An arginine on one of the target's helices stood where three antibody loops met, offering both a positive charge and a long side chain to pack against. The target was a branched-chain amino acid transport system permease protein from Alphaproteobacteria, or possibly one domain of it, and the binder was an antibody Fv.

Target sequence: MVYKIDADADRQYIEEFRKMPIGAHSPGLQRVLTIMRLDRGGDQYILVCRKLFEEYVIGKMPPDRDDPIEIEDDMVFATREEAEWEMFCRRWREHTGESINRPFGDE

Starting Fv: VH: EVQLVQSGAEVKKPGESLKISCKGSGYTFTDFLIGWVRQMPGKGLEWMGIIDLKKSLTRYSPSFQGQVTISADKSITTAYLQWSSLKASDTAMYYCARVKLIRDELIFELWGQGTLVTVSS VL: DIVMTQTPLSSPVTLGQPASISCRSSQSLKDFQGINFLSWLQQRPGQPPRLLIYEASNRASGVPDRFSGSGAGTDFTLKISRVEAEDVGVYYCMQYLQPPLTFGGGTKVEIK

This is the structural model for those sequences.
């Protein structure tokens, strides 16, 4: 049976990821991230270094690998962690239908 | 043939300046980055910094910031590492490496033969 | 700074037998896409480093298939399925997730 992300049962992992997008994650968050990483036949998010160590942007690799990567120039992230938070929020919405309205970095 | 060729060994005294070179050939020089790595005698590897030739950007490890200058001359496909005032503790082997930036990954794919720098009084 | 810890320090191996080298990072090297930002390098005696593995498990061009990388997150392994005389040297793991880029202390593989 394929695990499905549940906005109620898995809600605790939103804050865990927000506090540490890159790091040692609990088994529950690891399950959530594994599902989010699965190729579902849609666009794949990628991170592109625009300015070495200082500027990152999100790109979309289209399902057809012959199509060009679509770069999102209107959102520039200063750190990898900020970009990973944005990608997590997008996948959460895609899997649960629920938007996360919390910015990265503010406690 | 794709290769990086470094300048020859140097024997210097403390306080002297030095500029060593790393020449790339057989490829489009500006399509890659050049990283510099130090290996002190009998020790492991230490990242010193990297230069993005296309964007003309240089980034240093905090341990080496202000201690060395990384530069390049694109017209002769050559990167440089230089000291304004050498110390005995600068005695080491210095490697350059060709680095491929694949989106956000830095892959140190090709290494020069090394330049031994000996600094002794 | 991300600290990279290698074990063992030295790995004497009988010719033709397997070798296994461990690398542990002080924080996860896995990004949101599941990519592990880890390379393995080989340094033969008197030679420069040579790239063996990137992304924890991808062999670089020209690297024999007796070399394999595995692991994820914080724990990584380099395996040599059958050690040959030319495999003598020091092996380094390297993280390229964030600056400063850092290396493990090295593992010396030698024939006993």
């Amino acid at each position: 049976m394929v695990y499905k992300i549940d906005a109620d049962a898995d809600r605790q992992y939103i804050e865990e990821f927000r506090k540490m997008p890159i790091g040692a994650h609990s088994p529950g968050l690891q399950r959530v991230l594994t599902i989010m990483r699965l190729d579902r036949g849609g666009d794949q998010y990628i991170l592109v270094c625009r300015k070495l160590f200082e500027e990152y942007v999100i790109g979309k690799m289209p399902p057809d690998r012959d199509d060009p990567i679509e770069i999102e120039d209107d959102m520039v992230f200063a750190t990898r962690e900020e970009a990973e938070w944005e990608m997590f929020c997008r996948r959460w919405r895609e899997h649960t239908g629920e938007s996360i309205n919390r910015p990265f970095g503010d406690e | 043939e794709v290769q990086l060729v470094q300048s020859g060994a140097e024997v210097k005294k403390p306080g002297e300046s030095l500029k060593i070179s790393c020449k790339g050939s057989g490829y489009t020089f500006t399509d890659f980055l050049i990283g510099w790595v130090r290996q002190m005698p009998g020790k492991g590897l230490e990242w010193m910094g990297i230069i993005d030739l296309k964007k003309s950007l240089t980034r240093y490890s905090p341990s080496f910031q202000g201690q060395v200058t990384i530069s390049a001359d694109k017209s002769i496909t050559t990167a440089y590492l230089q000291w304004s005032s050498l110390k005995a503790s600068d005695t080491a082997m210095y490697y350059c490496a060709r680095v491929k930036l694949i989106r956000d990954e830095l892959i140190f794919e090709l290494w020069g033969q090394g330049t031994l720098v000996t600094v002794s009084s | 700074d991300i600290v990279m810890t290698q074990t063992p320090l030295s790995s004497p191996v009988t010719l033709g037998q397997p070798a296994s080298i461990s690398c542990r990072s002080s924080q996860s090297l896995k990004d949101f896409q599941g990519i592990n930002f880890l390379s393995w390098l080989q340094q033969r005696p008197g030679q420069p480093p040579r790239l063996l593995i990137y992304e924890a498990s991808n062999r670089a061009s020209g690297v024999p298939d007796r070399f394999s990388g595995s692991g994820a997150g914080t724990d990584f392994t380099l395996k040599i399925s059958r050690v040959e005389a030319e495999d003598v040297g020091v092996y380094y793991c390297m993280q390229y997730l964030q600056p400063p880029l850092t290396f493990g202390g090295g593992t010396k593989v030698e024939i006993k």

Every structure and effect on binding here was a computational call, not a measurement. Binder residues carry H: or L: for the heavy or light chain and are numbered sequentially along each, while target residues, such as that arginine, Arg80, have no prefix. Each round compared one substitution with the parent sequence, meaning the best design up to that point.

In round 1, the verdict on L:F37E was greatly reduced predicted binding. L:Phe37, in CDR-L1, had rested against Arg80. Glutamate might seem a natural partner for arginine, but the variant could not be placed reliably on the target. The ring probably offered a packing surface that charge could not replace.

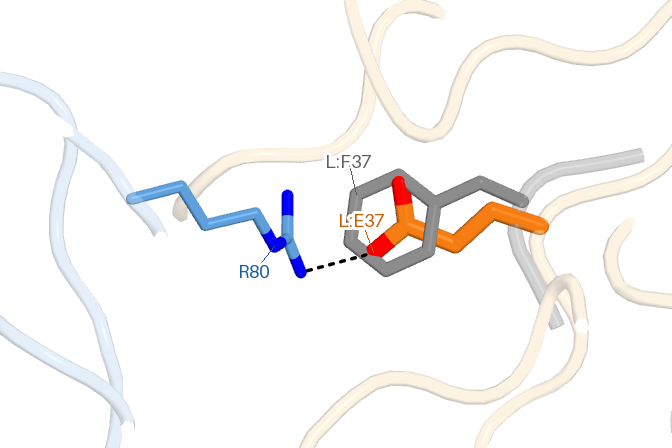
L:F37E beside Arg80, with the old side chain in gray, the new one in orange and the target in blue. In every panel, a dashed line is a polar contact in that particular model; only those that persist from model to model count as bonds in the text.

Round 2 logged L:F32Q, and predicted affinity fell sharply. L:Phe32, also in CDR-L1, had filled a pocket among the target's helices, lined by Phe17, Leu33, Met36, Glu84, Met87, Phe88 and Arg91, while its backbone hydrogen-bonded to Arg37 and Glu84. No dependable complex emerged with glutamine, whose polar amide presumably suited this largely hydrophobic cavity poorly.

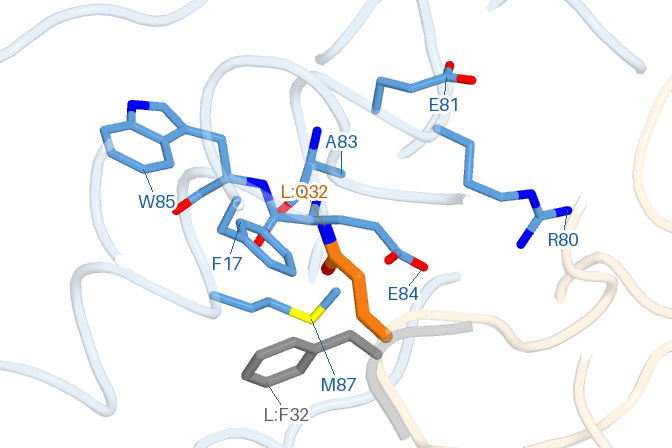
L:F32Q laid onto the parent's pose, with Phe17, Glu84, Met87 and nearby target residues.

With L:L97V in round 3, the modelled interface was likely worse than that of the parent sequence. This CDR-L3 position kept its backbone hydrogen bond to Arg80 but stopped packing against it. Valine, one carbon shorter than leucine, apparently lacked the reach.

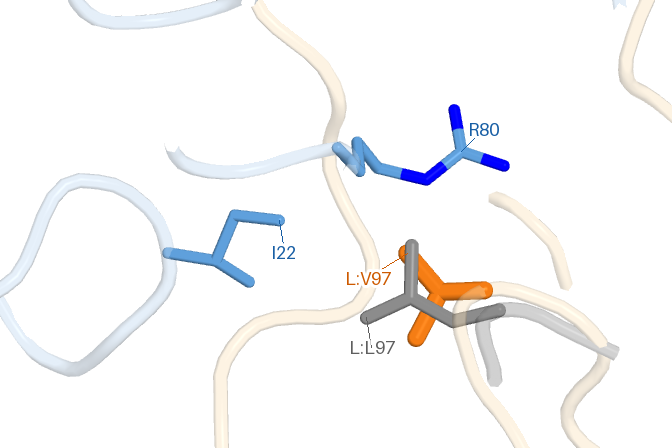
L:L97V with target residues Ile22 and Arg80.

The computed verdict on H:L57F in round 4 was improved binding, and the substitution was carried forward. In CDR-H2, leucine had touched only Lys51, whereas phenylalanine also reached Leu52 and Glu54. Nearby, H:Lys55 gained contact with Arg50, and H:Arg59 lost its hydrogen bond to the Leu52 backbone. The broader coverage by the ring plausibly outweighed that loss.

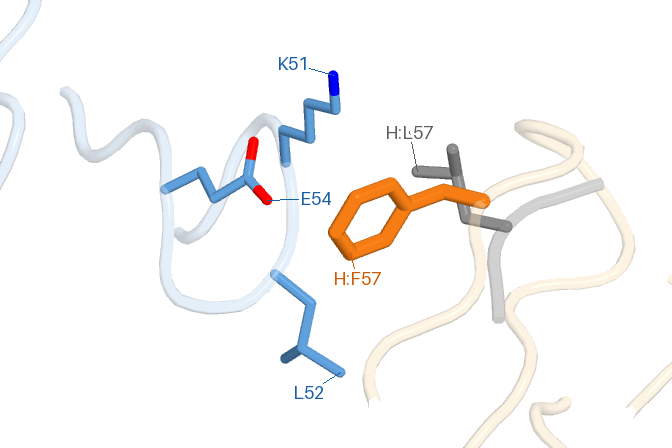
H:L57F with target residues Lys51, Leu52 and Glu54.

Round 5 brought H:R103F, which raised predicted affinity and joined the parent sequence. H:Arg103, in CDR-H3, had lain against Ile46 and Val48 and shared a main-chain hydrogen bond with Cys49. Phenylalanine preserved all of this and added Met61 and Ile69, while L:Gln33 picked up packing with Tyr45. The patch around H:Phe103 was hydrophobic, so a ring probably matched it better than a charged group did.

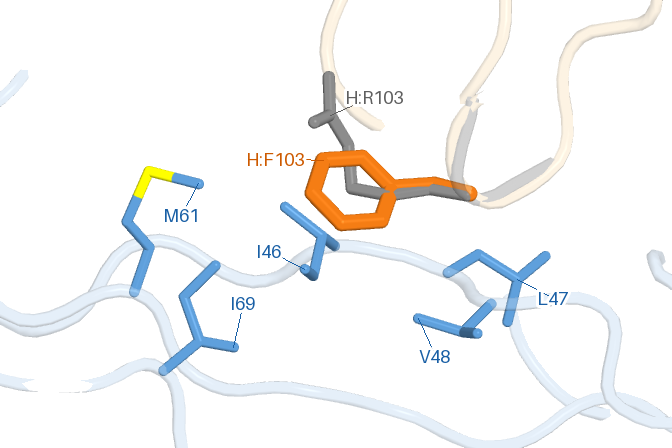
H:R103F with target residues Ile46, Leu47, Val48, Met61 and Ile69.

For H:F103V in round 6, the interface was predicted to be far worse than the parent's. The variant had no trustworthy pose from which to read contacts. Valine is hydrophobic too, so the likely problem was that it could not span the patch from Ile46 to Ile69.

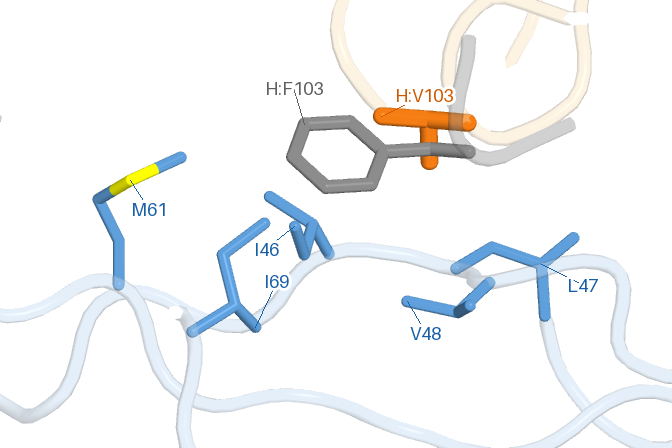
H:F103V with target residues Ile46, Leu47, Val48, Met61 and Ile69.

In round 7, the call on H:F57R was much weaker predicted binding. The ring had covered Lys51, Leu52 and Glu54, and with arginine the docking became uncertain. Although Glu54 offered an opposite charge, losing the ring and adding a positive charge near Lys51 may have counted for more.

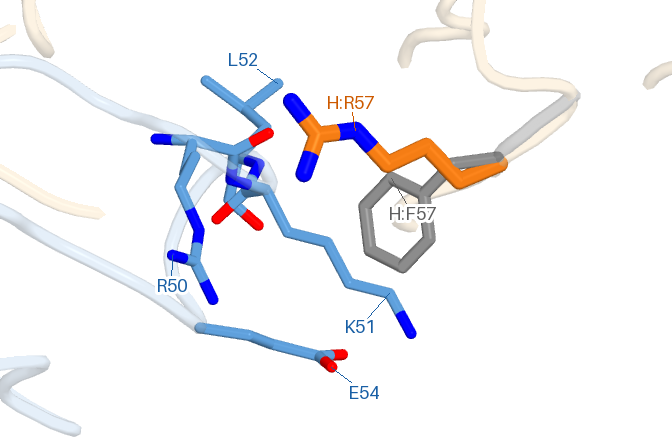
H:F57R laid onto the parent's pose, with Arg50, Lys51, Leu52 and Glu54.

Round 8 logged H:F57W, with predicted affinity roughly maintained. Tryptophan still met Lys51 and Leu52, though no longer Glu54. Either aromatic ring seemed adequate here, and the parent sequence kept phenylalanine.

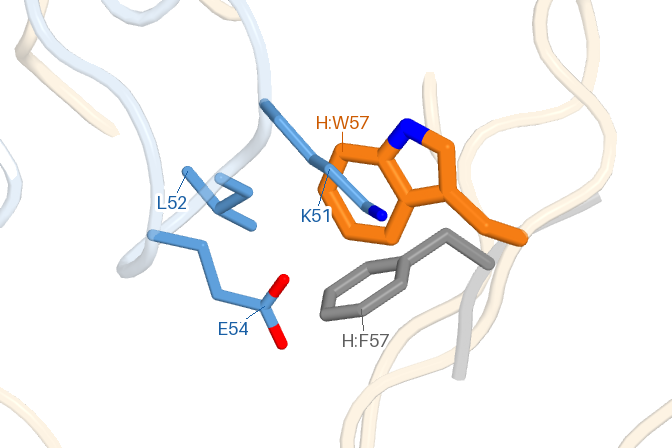
H:F57W with target residues Lys51, Leu52 and Glu54.

With L:D31V in round 9, the modelled interface was likely better than the parent's, and the substitution was retained. L:Asp31, in CDR-L1, had held its negative charge close to that of Glu84. Valine removed this pairing, kept the backbone hydrogen bond to Arg37 and packed against Arg80, so both charge relief and new packing may have helped. Elsewhere, H:Lys55 gained a hydrogen bond to the Cys49 backbone, while H:Phe57 lost contact with Glu54, L:Gln33 its packing with Tyr45, and L:Leu97 its hydrogen bond to Arg80.

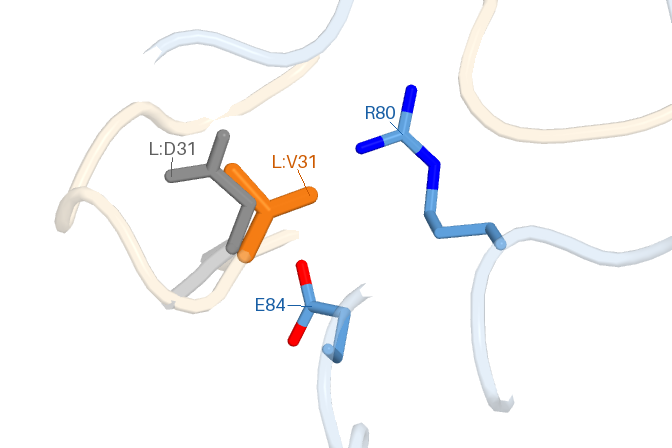
L:D31V with target residues Arg80 and Glu84.

The verdict on L:F32R in round 10 was a large loss of predicted binding. Arginine formed a salt bridge with Glu84 but gave up all the pocket packing of L:Phe32, along with its backbone hydrogen bonds. Among other shifts, neighbouring L:Val31 lost its bond to Arg37. An ion pair appeared to be a poor exchange for a filled hydrophobic pocket.

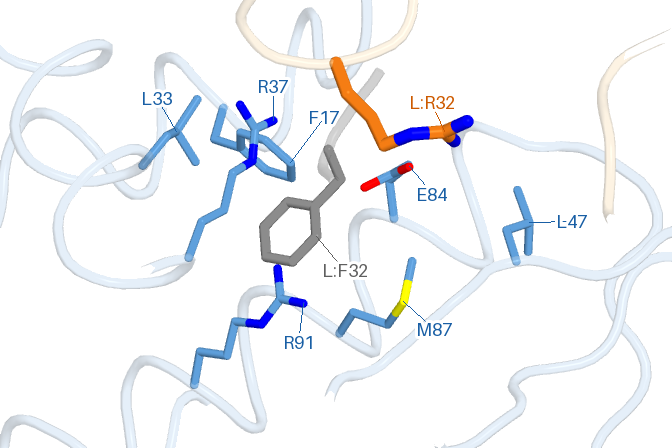
L:F32R with target residues including Phe17, Leu33, Arg37, Glu84 and Met87.

Round 11 brought H:L106I, and expected affinity stayed about level. At this CDR-H3 position, isoleucine lay against Leu52 and Phe53 just as leucine had, and L:Leu101 gained contact with Phe53. The site seemed tolerant of different branching at the same size, and leucine stayed in the parent sequence.

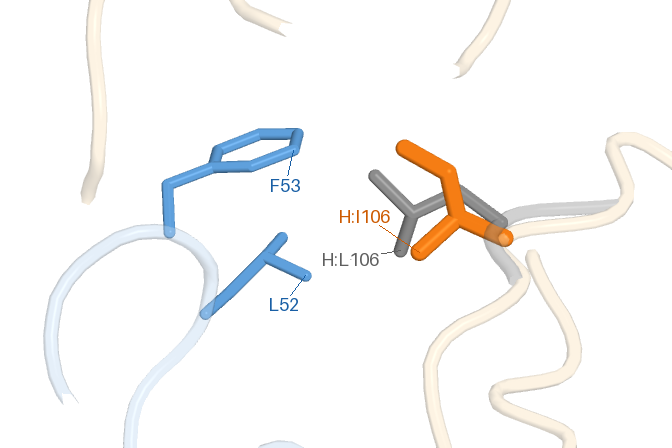
H:L106I with target residues Leu52 and Phe53.

For H:L106Y in round 12, the computed interface was far worse than the parent's. Where leucine had fitted against Leu52 and Phe53, tyrosine yielded no convincing arrangement of the complex. Its bulk or its hydroxyl may have been hard to accommodate, but there were no contacts to settle the matter.

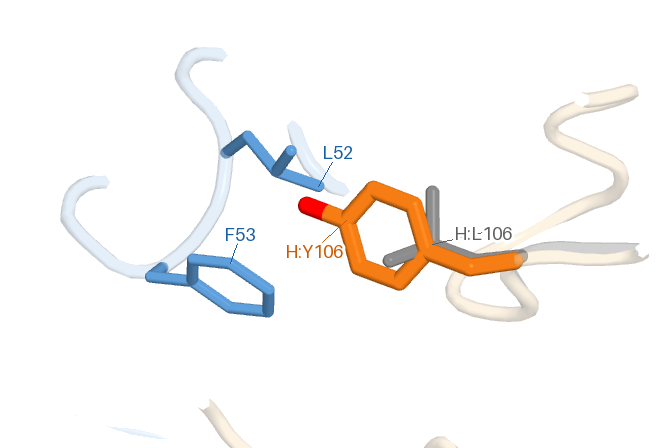
H:L106Y laid onto the parent's pose, with Leu52 and Phe53.

In round 13, the verdict on H:D104M was sharply reduced predicted binding. H:Asp104, in CDR-H3, had touched Leu47 and Arg80, making a main-chain hydrogen bond with the first and a salt bridge with the second. Methionine extended the packing to Cys49 and Tyr56 but made neither polar interaction. Touching more residues apparently did not compensate for losing well-placed polar contacts.

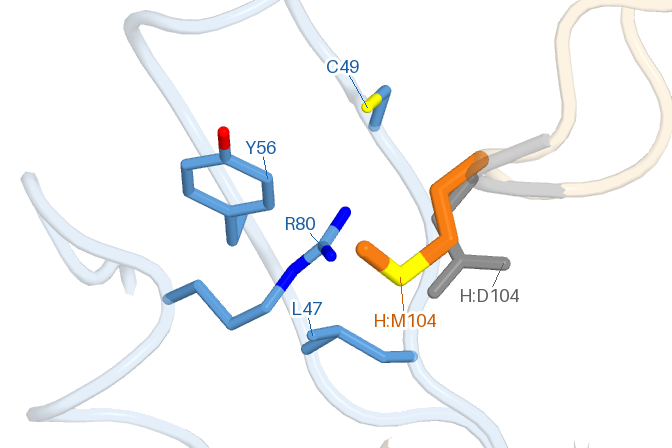
H:D104M with target residues Leu47, Cys49, Tyr56 and Arg80.

Round 14 logged L:F37D, and predicted affinity dropped steeply. Aspartate only grazed Arg80, against which the ring had packed, and L:Phe32 lost its packing with Glu84. The short acid seemed unable either to cover the arginine or to pair with it.

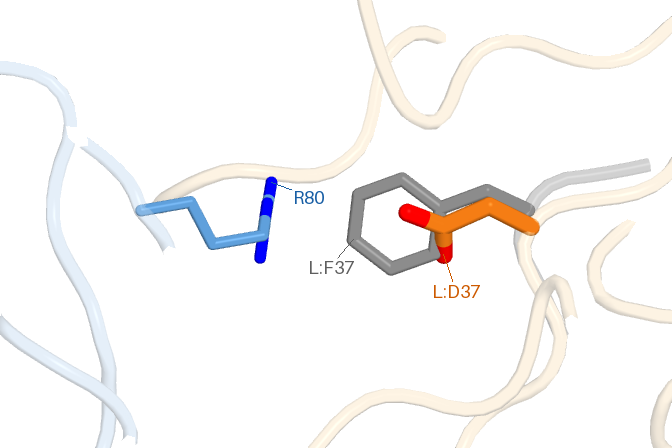
L:F37D with target residue Arg80.

With L:V31N in round 15, the modelled interface was likely worse than the parent's. Asparagine kept the backbone bond to Arg37 but lost the packing against Arg80, and hydrogen bonds regained by L:Gln33 and L:Leu97 did not make up the difference. Since asparagine is also uncharged, this suggested that valine contributed nonpolar contact beyond simply removing an acid.

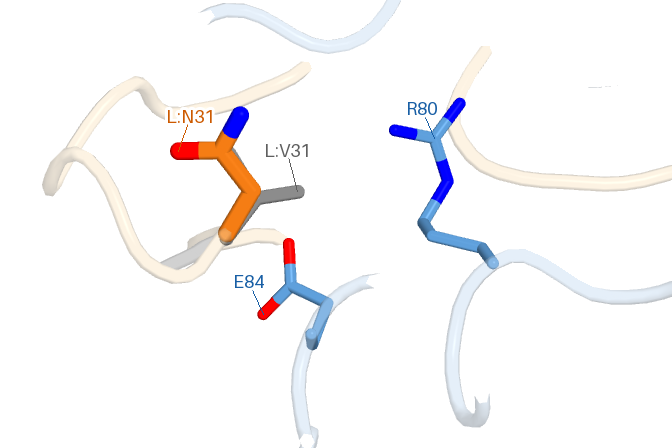
L:V31N with target residues Arg80 and Glu84.

In round 16, the call on L:F37E, now made in the updated parent sequence, was reduced predicted binding. This time the complex could be read, and glutamate formed a salt bridge with Arg80. However, the ring's packing was gone, as were the contact of L:Val31 with Arg80, the packing of L:Phe32 with Glu84 and the bond from H:Lys55 to Cys49. With H:Asp104 already supplying a countercharge, Arg80 probably gained more from a ring than from another acid.

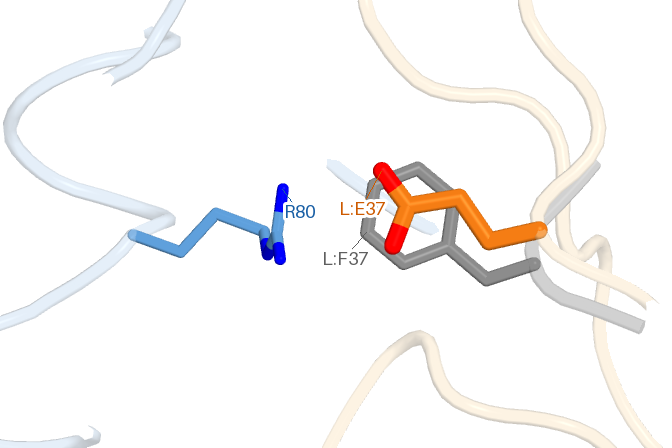
L:F37E with target residue Arg80.

Round 17 brought H:D104G, and computed affinity worsened greatly. Glycine bonded through its backbone to Leu47 and Arg80 but had no side chain for packing or a salt bridge. H:Phe103 also lost Val48, and both it and H:Lys55 lost their hydrogen bonds to Cys49, perhaps because the loop had loosened. The missing salt bridge was common to glycine and methionine, pointing to the value of the carboxylate.

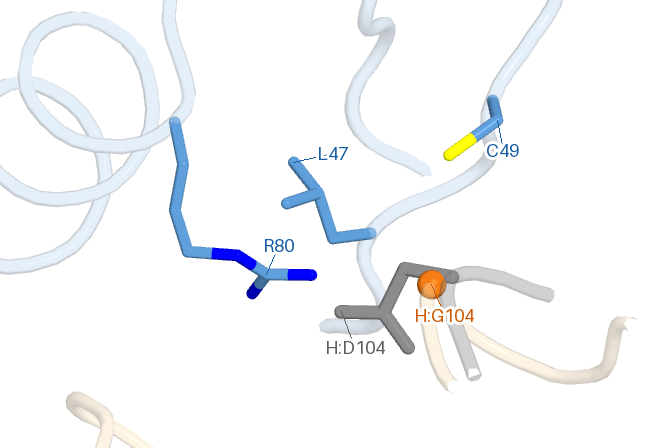
H:D104G with target residues Leu47, Cys49 and Arg80.

For H:F103V in round 18, repeated in a parent that now carried L:Val31, the interface was predicted to be worse. Valine held on to Ile46, Val48 and the main-chain bond with Cys49 but fell short of Met61 and Ile69, supporting the idea that reach mattered here. H:Asp104 also lost its bond to Leu47, and L:Leu97 its packing against Arg80.

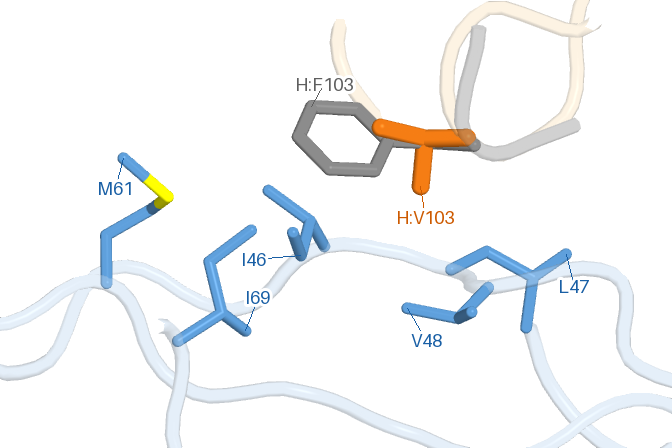
H:F103V with target residues Ile46, Leu47, Val48, Met61 and Ile69.

The top-ranked design of the series carried H:L57F/H:R103F/L:D31V. It was predicted to bind far better than the starting Fv, and its interface was modelled with confidence.

Its sequence: VH: EVQLVQSGAEVKKPGESLKISCKGSGYTFTDFLIGWVRQMPGKGLEWMGIIDLKKSFTRYSPSFQGQVTISADKSITTAYLQWSSLKASDTAMYYCARVKLIFDELIFELWGQGTLVTVSS VL: DIVMTQTPLSSPVTLGQPASISCRSSQSLKVFQGINFLSWLQQRPGQPPRLLIYEASNRASGVPDRFSGSGAGTDFTLKISRVEAEDVGVYYCMQYLQPPLTFGGGTKVEIK

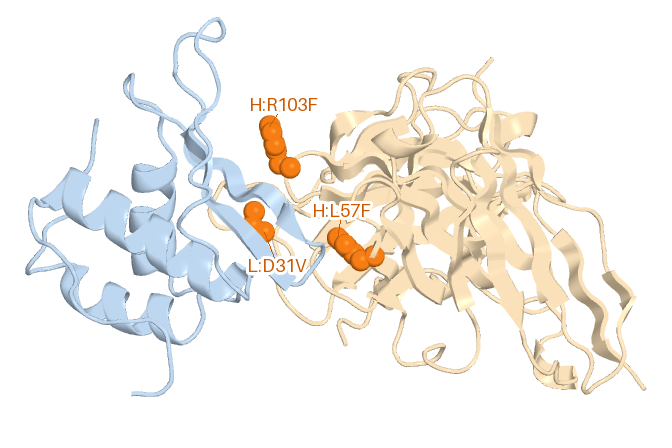
The whole final complex, with the target in pale blue, the binder in pale orange and the side chains changed by H:L57F/H:R103F/L:D31V as orange spheres.

Taken together, the predictions favored aromatic rings on three parts of the target: L:Phe32 in the helical pocket, H:Phe103 across the hydrophobic patch out to Met61 and Ile69, and phenylalanine or tryptophan at H:57 over Lys51 and Leu52. Beside Leu52 and Phe53, they preferred a medium aliphatic side chain, leucine or isoleucine, at H:106. Around Arg80 they favored a single acid, H:Asp104, with nonpolar packing from L:Val31, L:Phe37 and L:Leu97. They argued against polar or charged replacements for the rings, shorter side chains at H:103 or L:97, tyrosine at H:106, aspartate or asparagine at L:31, and giving up the salt bridge from H:Asp104, even in return for more packing.